# Substitutions in an antibody Fv modelled against an ABM domain-containing protein

The starting design was an antibody Fv that sat against an ABM domain-containing protein, meeting it with both variable domains, VH and VL. All structures were computed, and the effect of each change on binding was likewise calculated rather than measured.

Target sequence: MSEVAVVALIVAKPGAEAKLLEQLEGIVGPTRSEEGALQYDLHRDLQEPRRFIFIERWASEAALAAHARSAHIDAYKRAAADWIESSEIRVASKVA

Starting design: VH: QVQLQESGPGLVKPSQTLSLTCSFSGFSSSSTLTSDGWIRQPSGKGLEWLAYISFYGKIYYNPSLKSRLTISKDTSKNQVSLKITSVTAADTAVYFCARLVLYDDEYWGQGTLVTVSS VL: DIQMTQSTSSLSASVGDRVTITCRASQRISRYLAWYQQKPGKAVKLLIYYASTLESGVPSRFSGSGSGTDYTLTISSLQQEDFATYFCQQVYSDHWTFGQGTKLEIK

This is the structural model for those sequences.
């Protein structure tokens, strides 16, 4: 099984930054408790305060798939939908 | 409404190549992280995984069938195809396609029967 | 390859019964296990993934449990529409495998 890296970029709608951040903070603990979660770190863009960045490592593709369908991610998606302007997810394999 | 539709020949003669196509409709155009695959079920038997393309494009084949299988994906047509060469009666089955959308659900087609017979 | 074994091929029960279907993996699969339902002449339907998480729209009478090599699907109060064949599947390895299936027949 090969590790996968993920970078997720989530941009809050103007004025929704604090509400989105609260929701994003709420999934960090449950996600880090998942068996295949090797790294799950939330960041805020230094030049665009509405942009939040996850830097993640997963033990396998299966671990990432299980995370993506987890109860805490499902609840997050429902609770935060109206506060998200855009999102982007990049999945990568380590080269160096 | 999300749909997966298998399309195949119904009847194939021994030694020929079986070609199957799965057409996807109703998926969001922004849903690009998908894993797509093929499963078959011979009459009165269980499910057998054949092949899949992962959400980052890596192809996996069932090792016992690998030399006879080719899976391909045409994103412009929203299709995933499977070819099985040199078919025999043992390849008679209902063939299903399935799609896992990362951060969403797993979807299956209703299946298409392929019979290998002279 | 990881072999998935469903030791019971056929099981009969009455409406209202509690039914348990078992699945054993030949090695540890770390809860990367799914349960599927297939009714005669119908498409395969995902019920449970990651051993215990219900797929959207699946009735709460279905539940899954287990870890390591031993996994179970439970139907807490059997209904007429639950007559079907049930398959387990491991997605731990790159070579996905299914159990042979357990056919649930209603008395």
């Amino acid at each position: 099984m090969s590790e996968v890296a993920v970078v997720a970029l989530i941009v809050a709608k103007p004025g929704a930054e604090a509400k989105l951040l609260e929701q994003l903070e709420g999934i960090v603990g449950p996600t880090r408790s998942e068996e295949g979660a090797l790294q799950y770190d939330l960041h805020r863009d230094l030049q665009e305060p509405r942009r939040f960045i996850f830097i993640e490592r997963w033990a396998s593709e299966a671990a990432l798939a299980a995370h993506a369908r987890s109860a805490h991610i499902d609840a997050y998606k429902r609770a935060a939908a109206d506060w998200i302007e855009s999102s982007e997810i990049r999945v990568a394999s380590k080269v160096a | 409404q999300v749909q997966l539709q298998e399309s195949g020949p119904g009847l194939v003669k021994p030694s020929q190549t079986l070609s199957l196509t799965c057409s996807f409709s109703g998926f969001s155009s922004s849903s690009t992280l998908t894993s797509d695959g093929w499963i078959r079920q011979p009459s009165g038997k269980g499910l057998e995984w054949l092949a899949y393309i992962s959400f980052y494009g890596k192809i996996y084949y069932n090792p016992s069938l690998k030399s006879r299988l080719t899976i391909s994906k045409d994103t412009s047509k929203n299709q995933v195809s499977l070819k099985i060469t040199s078919v025999t009666a043992a390849d008679t089955a209902v063939y299903f396609c399935a799609r896992l959308v990362l951060y969403d659900d797993e979807y299956w087609g209703q299946g298409t029967l392929v019979t290998v017979s002279s | 390859d990881i072999q998935m074994t469903q030791s019971t091929s056929s099981l009969s029960a009455s409406v209202g019964d509690r039914v348990t279907i078992t699945c054993r993996a030949s090695q540890r699969i770390s809860r990367y296990l799914a349960w599927y339902q297939q009714k005669p002449g119908k498409a395969v339907k995902l019920l449970i993934y990651y051993a215990s998480t219900l797929e959207s729209g699946v009735p709460s009478r279905f539940s899954g449990s287990g870890s390591g090599t031993d996994y179970t699907l439970t139907i807490s109060s059997l209904q007429q529409e639950d007559f079907a064949t049930y398959f387990c599947q491991q997605v731990y390895s790159d070579h996905w495998t299914f159990g042979q299936g357990t056919k649930l027949e209603i008395k």

Numbering runs sequentially along each chain and follows no antibody scheme. Binder residues carry the label VH or VL, and unlabelled residues belong to the target.

At the start, VH Leu102 lay against Leu64 and Ala68, while VH Tyr103 nestled among His67, Ala68, Ile73 and Ile89 and made a backbone hydrogen bond to Lys77. VH Leu33 covered Ile89 and Val91. VH Phe55 and VH Tyr56 met Glu61, the tyrosine through a hydrogen bond as well as packing.

VL Tyr32 and VL Tyr50 rested on a patch formed by Ala62, Ala63 and Ala66. Arg69 lay against VH Leu100 and VL Tyr49 and formed salt bridges with VH Glu106 and VL Glu55. Glu35 paired with VL Arg28 and accepted a hydrogen bond from VL Ser30.

## VL Thr53Ser

The first candidate, VL Thr53Ser, left predicted binding unchanged. The threonine in CDR-L2 had only grazed Arg69, and the serine grazed Arg69 and Ala71. The deleted methyl group apparently contributed little, and the starting design remained the running best.

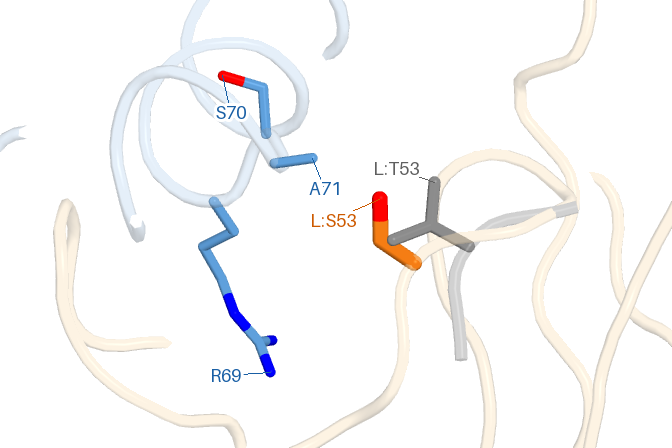
VL Thr53Ser is shown with the old side chain in gray, the new one in orange, and target residues Arg69, Ser70 and Ala71 in blue. Throughout, dashed lines are the polar contacts of just the one model drawn; the discussion ignores those that don't recur across predictions.

## VH Tyr103Arg, VH Asp104Gly and VL Tyr92Phe

Combining VH Tyr103Arg, VH Asp104Gly and VL Tyr92Phe greatly reduced predicted binding. The candidate could not be placed reliably, so only the old contacts offered clues. VH Tyr103 had occupied a largely nonpolar site beside Lys77, plausibly a poor home for a positive arginine. The other two residues had touched the target only lightly, although their share of the loss could not be separated.

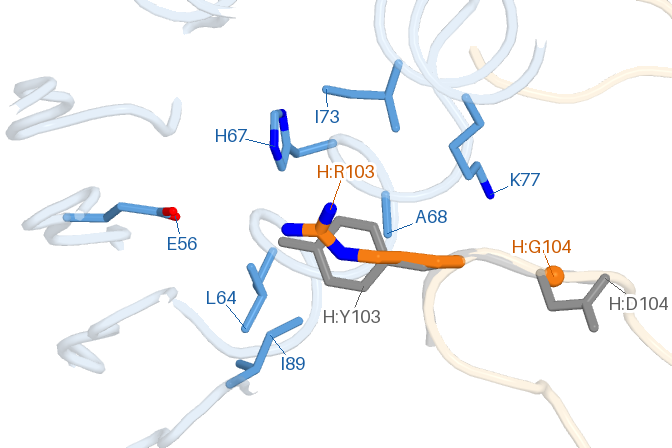
VH Tyr103Arg and VH Asp104Gly are shown with target residues including His67, Ala68, Ile73, Lys77 and Ile89.

## VH Leu102Ile, VL Tyr32Leu and VL Tyr49Gly

Together, VH Leu102Ile, VL Tyr32Leu and VL Tyr49Gly were predicted to destabilize the complex severely. No trustworthy pose emerged. The substitutions removed aromatic rings from the alanine patch and from Arg69, and moved the branch point of the side chain facing Leu64 and Ala68. Disturbing three packing sites at once may have been too much.

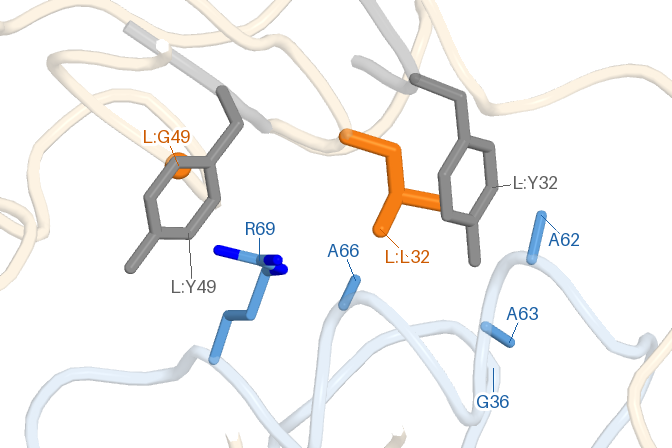
VL Tyr32Leu and VL Tyr49Gly appear beside Ala62, Ala63, Ala66 and Arg69.

## VH Leu102Lys, VL Tyr32Trp and VL Tyr49Glu

Predicted binding fell sharply with VH Leu102Lys, VL Tyr32Trp and VL Tyr49Glu. Two packing residues became charged, and the ring over Ala62 and Ala63 grew larger. Glutamate might in principle have paired with Arg69, but the candidate's position was too uncertain to show any such contact.

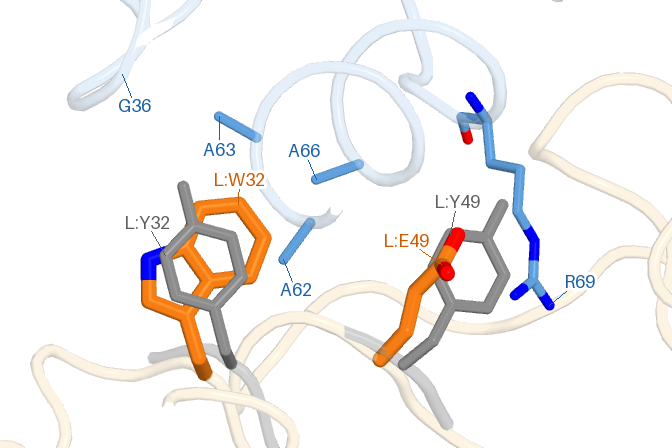
VL Tyr32Trp and VL Tyr49Glu are laid onto the earlier design's pose, near Ala62, Ala63, Ala66 and Arg69.

## VH Phe55His, VH Leu102Trp and VL Tyr32Ile

The candidate bearing VH Phe55His, VH Leu102Trp and VL Tyr32Ile showed a large reduction in predicted binding. It also lacked a dependable pose. Tryptophan may have been too bulky for the space beside Leu64 and Ala68, but altered packing at Glu61 or the alanine patch could equally have mattered.

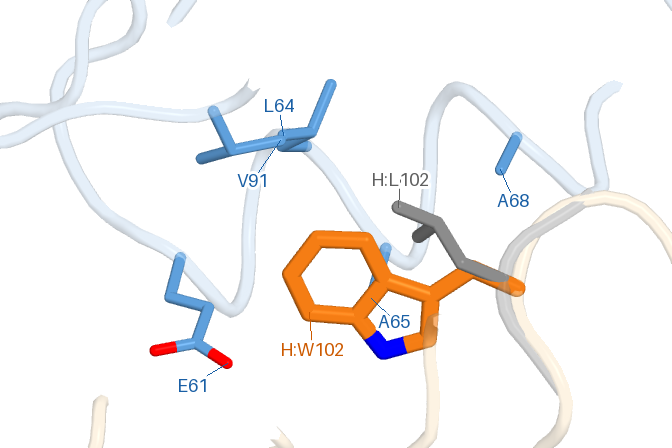
VH Leu102Trp is drawn with Glu61, Leu64, Ala65, Ala68 and Val91.

## VL Tyr49Leu

VL Tyr49Leu alone made no appreciable difference to predicted binding. Leucine at this framework position lay against Arg69 as tyrosine had, suggesting that the contact did not require an aromatic ring. The substitution was not kept.

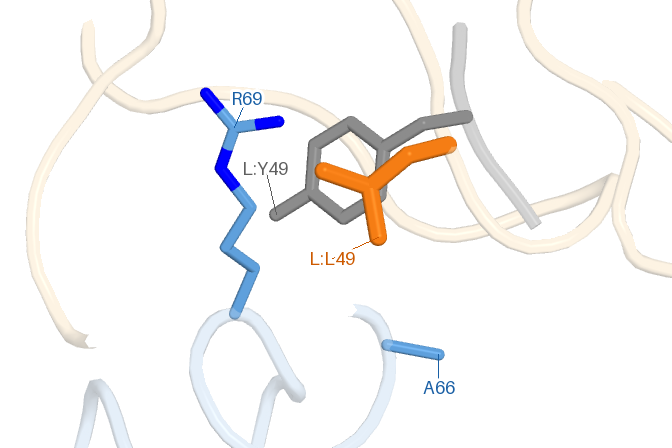
VL Tyr49Leu is shown next to Ala66 and Arg69.

## VH Ser54Gly, VL Ser30Asp and VL Val91Leu

With VH Ser54Gly, VL Ser30Asp and VL Val91Leu, predicted binding was essentially unchanged. The aspartate replaced a hydrogen bond to Glu35 with a close approach of two negative charges, while VH position 54 and VL position 91 kept their faint contacts with Glu61 and Ala62, respectively. Any repulsion was presumably small or offset by the other changes.

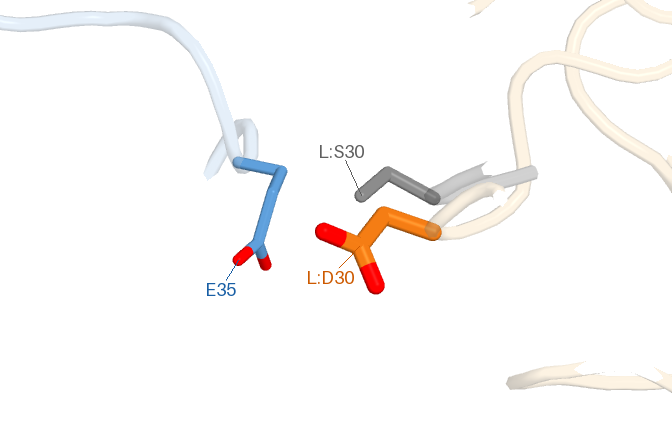
VL Ser30Asp is shown with Glu35.

## VH Phe55Lys, VH Tyr103Leu and VL Thr53Glu

The set VH Phe55Lys, VH Tyr103Leu and VL Thr53Glu was predicted to destabilize the complex greatly. Lysine near Glu61 and glutamate near Arg69 looked complementary in charge, but no reliable pose supported either pairing. Losing the broad packing of VH Tyr103 was a plausible cause, though it was not isolated.

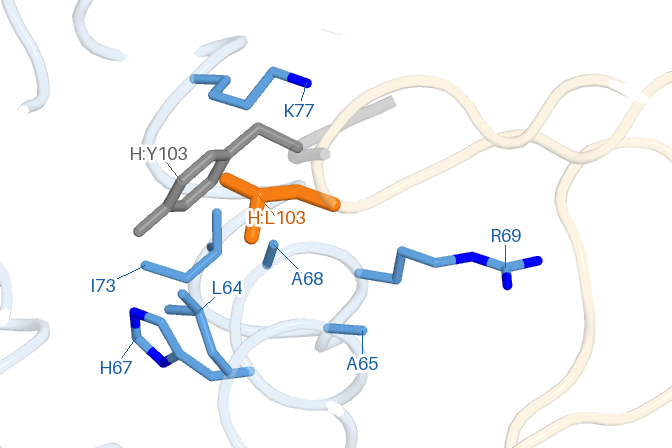
VH Tyr103Leu is laid onto the earlier design's pose, among residues including His67, Ala68, Ile73 and Lys77.

## VH Ser54Ala

The single substitution VH Ser54Ala reduced predicted binding. Both side chains merely brushed Glu61, but contacts shifted elsewhere. VH Tyr60 gained a hydrogen bond to Glu61, while VH Phe55 lost its packing there, VH Leu102 lost Leu64, and the salt bridge from VL Arg28 to Glu35 disappeared. The effect therefore seemed indirect, perhaps a change in how the Fv was seated.

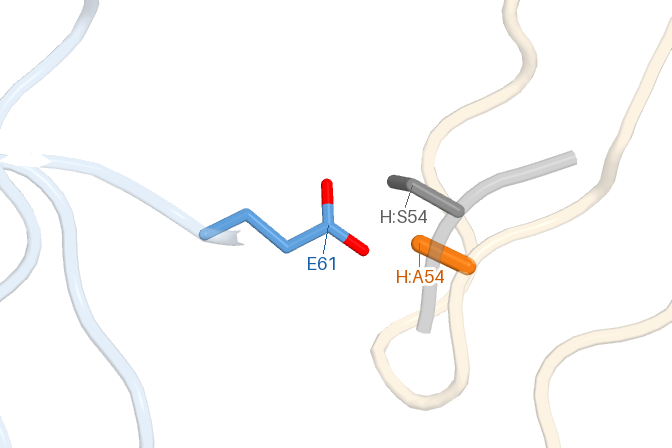
VH Ser54Ala appears beside Glu61.

## VH Phe55Tyr

Predicted binding held steady after VH Phe55Tyr. With its added hydroxyl, the ring lay against Val91 instead of Glu61, apparently an even exchange. The candidate was not carried forward.

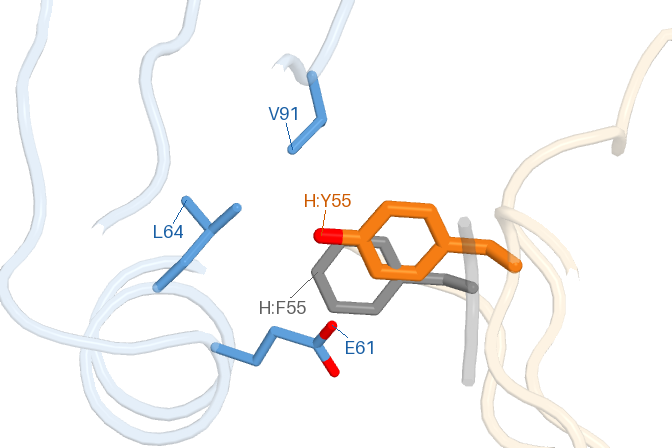
VH Phe55Tyr is drawn with Glu61, Leu64 and Val91.

## VH Leu100Phe, VL Ser30Tyr and VL Tyr49Gly

VH Leu100Phe, VL Ser30Tyr and VL Tyr49Gly together left predicted binding about the same. The phenylalanine reached Ala65 as well as Arg69, and VL Thr53 gained contact with Ser70. Against this, the glycine scarcely met Arg69, and Glu35, though packed against the new tyrosine, lost its hydrogen bond and its salt bridge to VL Arg28. Gains and losses may have cancelled. The starting design was still the running best.

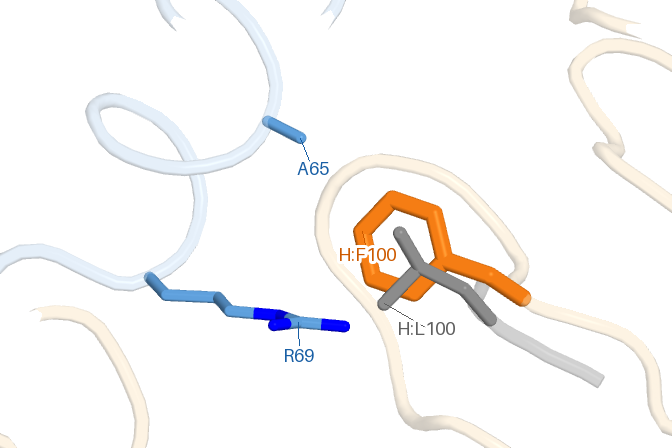
VH Leu100Phe is shown alongside Ala65 and Arg69.

## VH Tyr60His, VL Thr53Ser and VL Tyr92Ser

Combining VH Tyr60His, VL Thr53Ser and VL Tyr92Ser improved predicted binding, and this candidate became the running best. All three made a peripheral side chain smaller. VH His60 still grazed Glu61, VL Ser92 still grazed Met1, and VL Ser53 had no persistent contact. These contacts did not explain the gain. Since VL Thr53Ser had been neutral alone, the other two substitutions or the combination probably mattered.

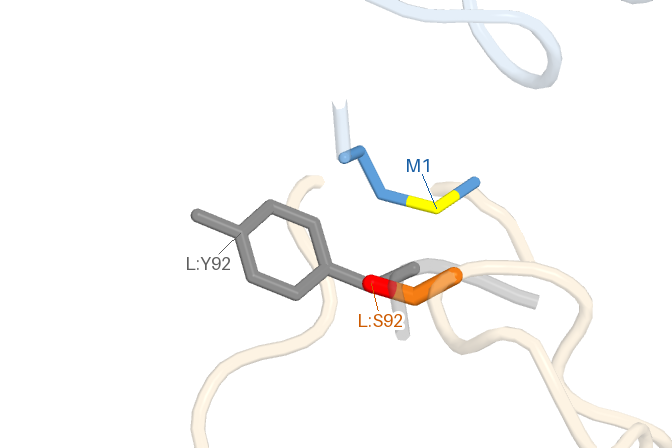
VL Tyr92Ser is shown near Met1.

## VH Ser31Asn, VH Ser54Thr and VH Leu100Phe

Adding VH Ser31Asn, VH Ser54Thr and VH Leu100Phe was predicted to stabilize the complex greatly, and all three entered the running best. In this background, VH positions 31 and 100 made no lasting target contact before or after. VH Thr54 only brushed Glu61, as serine had, and VH Phe55 lost its packing against Glu61 and Leu64.

The contacts thus offered no explanation. Threonine retains the hydroxyl that alanine lacked and might have supported the shape of CDR-H2, but glycine had been tolerated there in another combination, so the hydroxyl could not be the whole story. No single substitution could be credited.

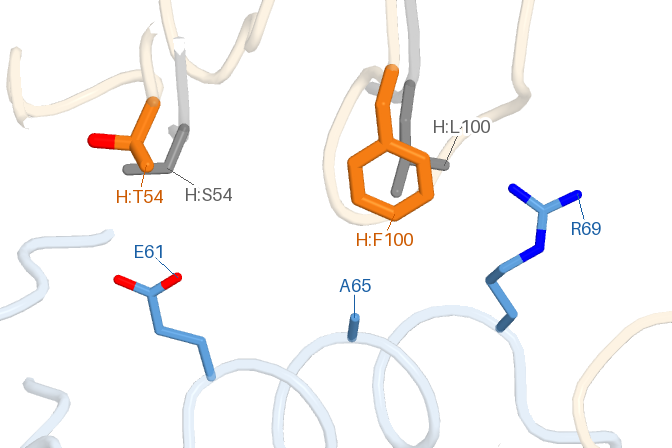
VH Ser54Thr and VH Leu100Phe appear with Glu61, Ala65 and Arg69.

## VH Glu106Asp

VH Glu106Asp left predicted binding unchanged and was not retained. The shorter acid formed a salt bridge with Arg69, which the glutamate in the running best hardly touched. VH Leu102 also gained packing with Ala65, VL Tyr50 with Glu35, and VL Tyr32 formed a hydrogen bond to Ser60. However, VH Asp104 lost its backbone hydrogen bond to Arg69, so the arginine may simply have traded partners.

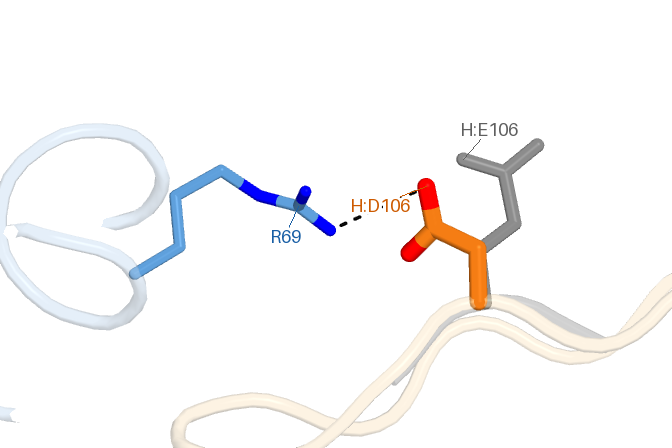
VH Glu106Asp is drawn with Arg69.

## VH Val101Pro

Predicted binding improved with VH Val101Pro, which joined the running best. Neither residue held a steady contact with the target, but proline restricts the backbone and may have reshaped CDR-H3. VH Phe55 gained packing with Ile89, VH Tyr56 with Val91, and VH Lys58 formed a salt bridge with Glu61. These gains apparently outweighed the losses: VH Leu102 left Leu64, and VH Tyr103 gave up His67 and its backbone hydrogen bond to Lys77.

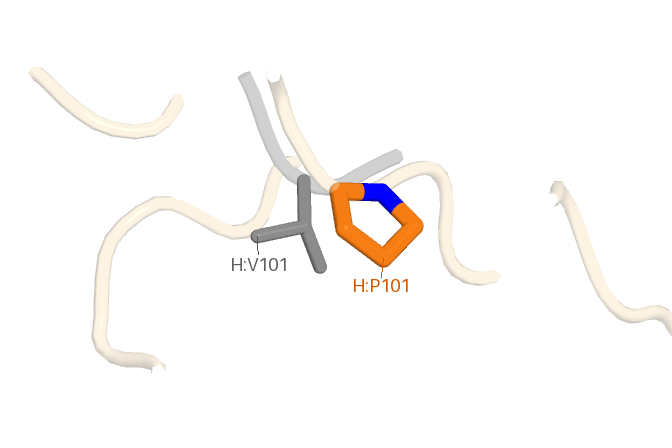
VH Val101Pro is shown with no target residue close enough to be drawn.

## VH His60Tyr, VL Ser30Glu and VL Ser92Tyr

The candidate with VH His60Tyr, VL Ser30Glu and VL Ser92Tyr had reduced predicted binding and was set aside. VH Tyr60 kept the hydrogen bond that histidine now made to Glu61 and added packing, VL Tyr92 settled against Met1, and VL Asp94 no longer crowded the like charge of Glu61. VL Glu30, however, replaced a hydrogen bond to Glu35 with a nearby negative charge. Repulsion may have contributed, but aspartate had been tolerated there, and the two tyrosines reversed part of an earlier improvement, so the cause remained unresolved.

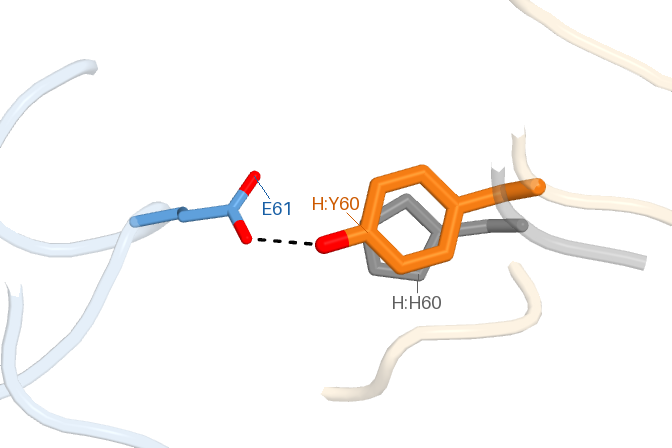
VH His60Tyr is shown beside Glu61.

## The final design

The best design overall was the one obtained with VH Val101Pro, and its predicted binding was greatly improved over the start. It also carried VH Ser31Asn, VH Ser54Thr, VH Tyr60His, VH Leu100Phe, VL Thr53Ser and VL Tyr92Ser, and its interface was modelled with confidence.

Final sequence: VH: QVQLQESGPGLVKPSQTLSLTCSFSGFSSSNTLTSDGWIRQPSGKGLEWLAYITFYGKIHYNPSLKSRLTISKDTSKNQVSLKITSVTAADTAVYFCARFPLYDDEYWGQGTLVTVSS VL: DIQMTQSTSSLSASVGDRVTITCRASQRISRYLAWYQQKPGKAVKLLIYYASSLESGVPSRFSGSGSGTDYTLTISSLQQEDFATYFCQQVSSDHWTFGQGTKLEIK

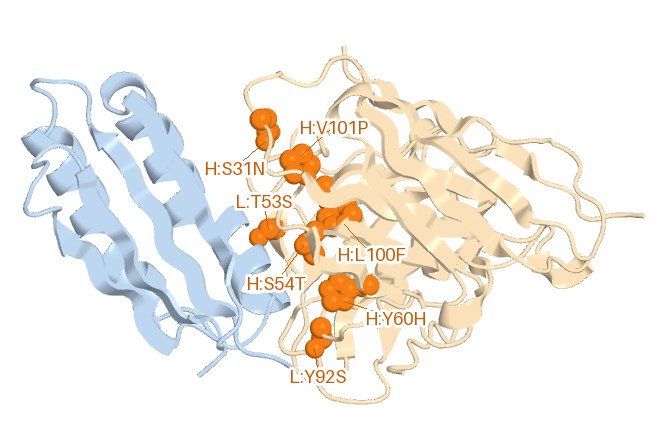
The whole final complex is shown with the target in pale blue, the binder in pale orange, and side chains that differ from the start as orange spheres.

## What this target wants from a binder

The predictions favored nonpolar and aromatic cover for the target's helical and strand surfaces. VH Leu102 met Ala68, and VH Tyr103 spanned Ala68, Ile73, Lys77 and Ile89. VL Tyr32 and VL Tyr50 covered the alanine patch, whose small side chains let flat rings approach closely, while VH Phe55 and VH Tyr56 between them covered Ile89 and Val91.

Around this core, the favored design gave the target's charges complementary partners. Arg69 had two acids, VH Asp105 and VL Glu55, a backbone hydrogen bond with VH Asp104, and packing from VL Tyr49, where leucine had also served. Glu61 had the positive VH Lys58 and hydrogen bonds from VH Tyr56 and VH His60, although VL Asp94 remained nearby. Glu35 had the neutral donor VL Ser30, and no candidate with an acid there improved.

The predictions argued against alanine at VH position 54 and against replacing VH Leu102, VH Tyr103 or VL Tyr32, although those three were only ever changed in combinations. They favored keeping that core and adjusting residues at its edge or within the supporting loops, with proline at VH position 101 the one substitution that improved predicted binding when introduced alone.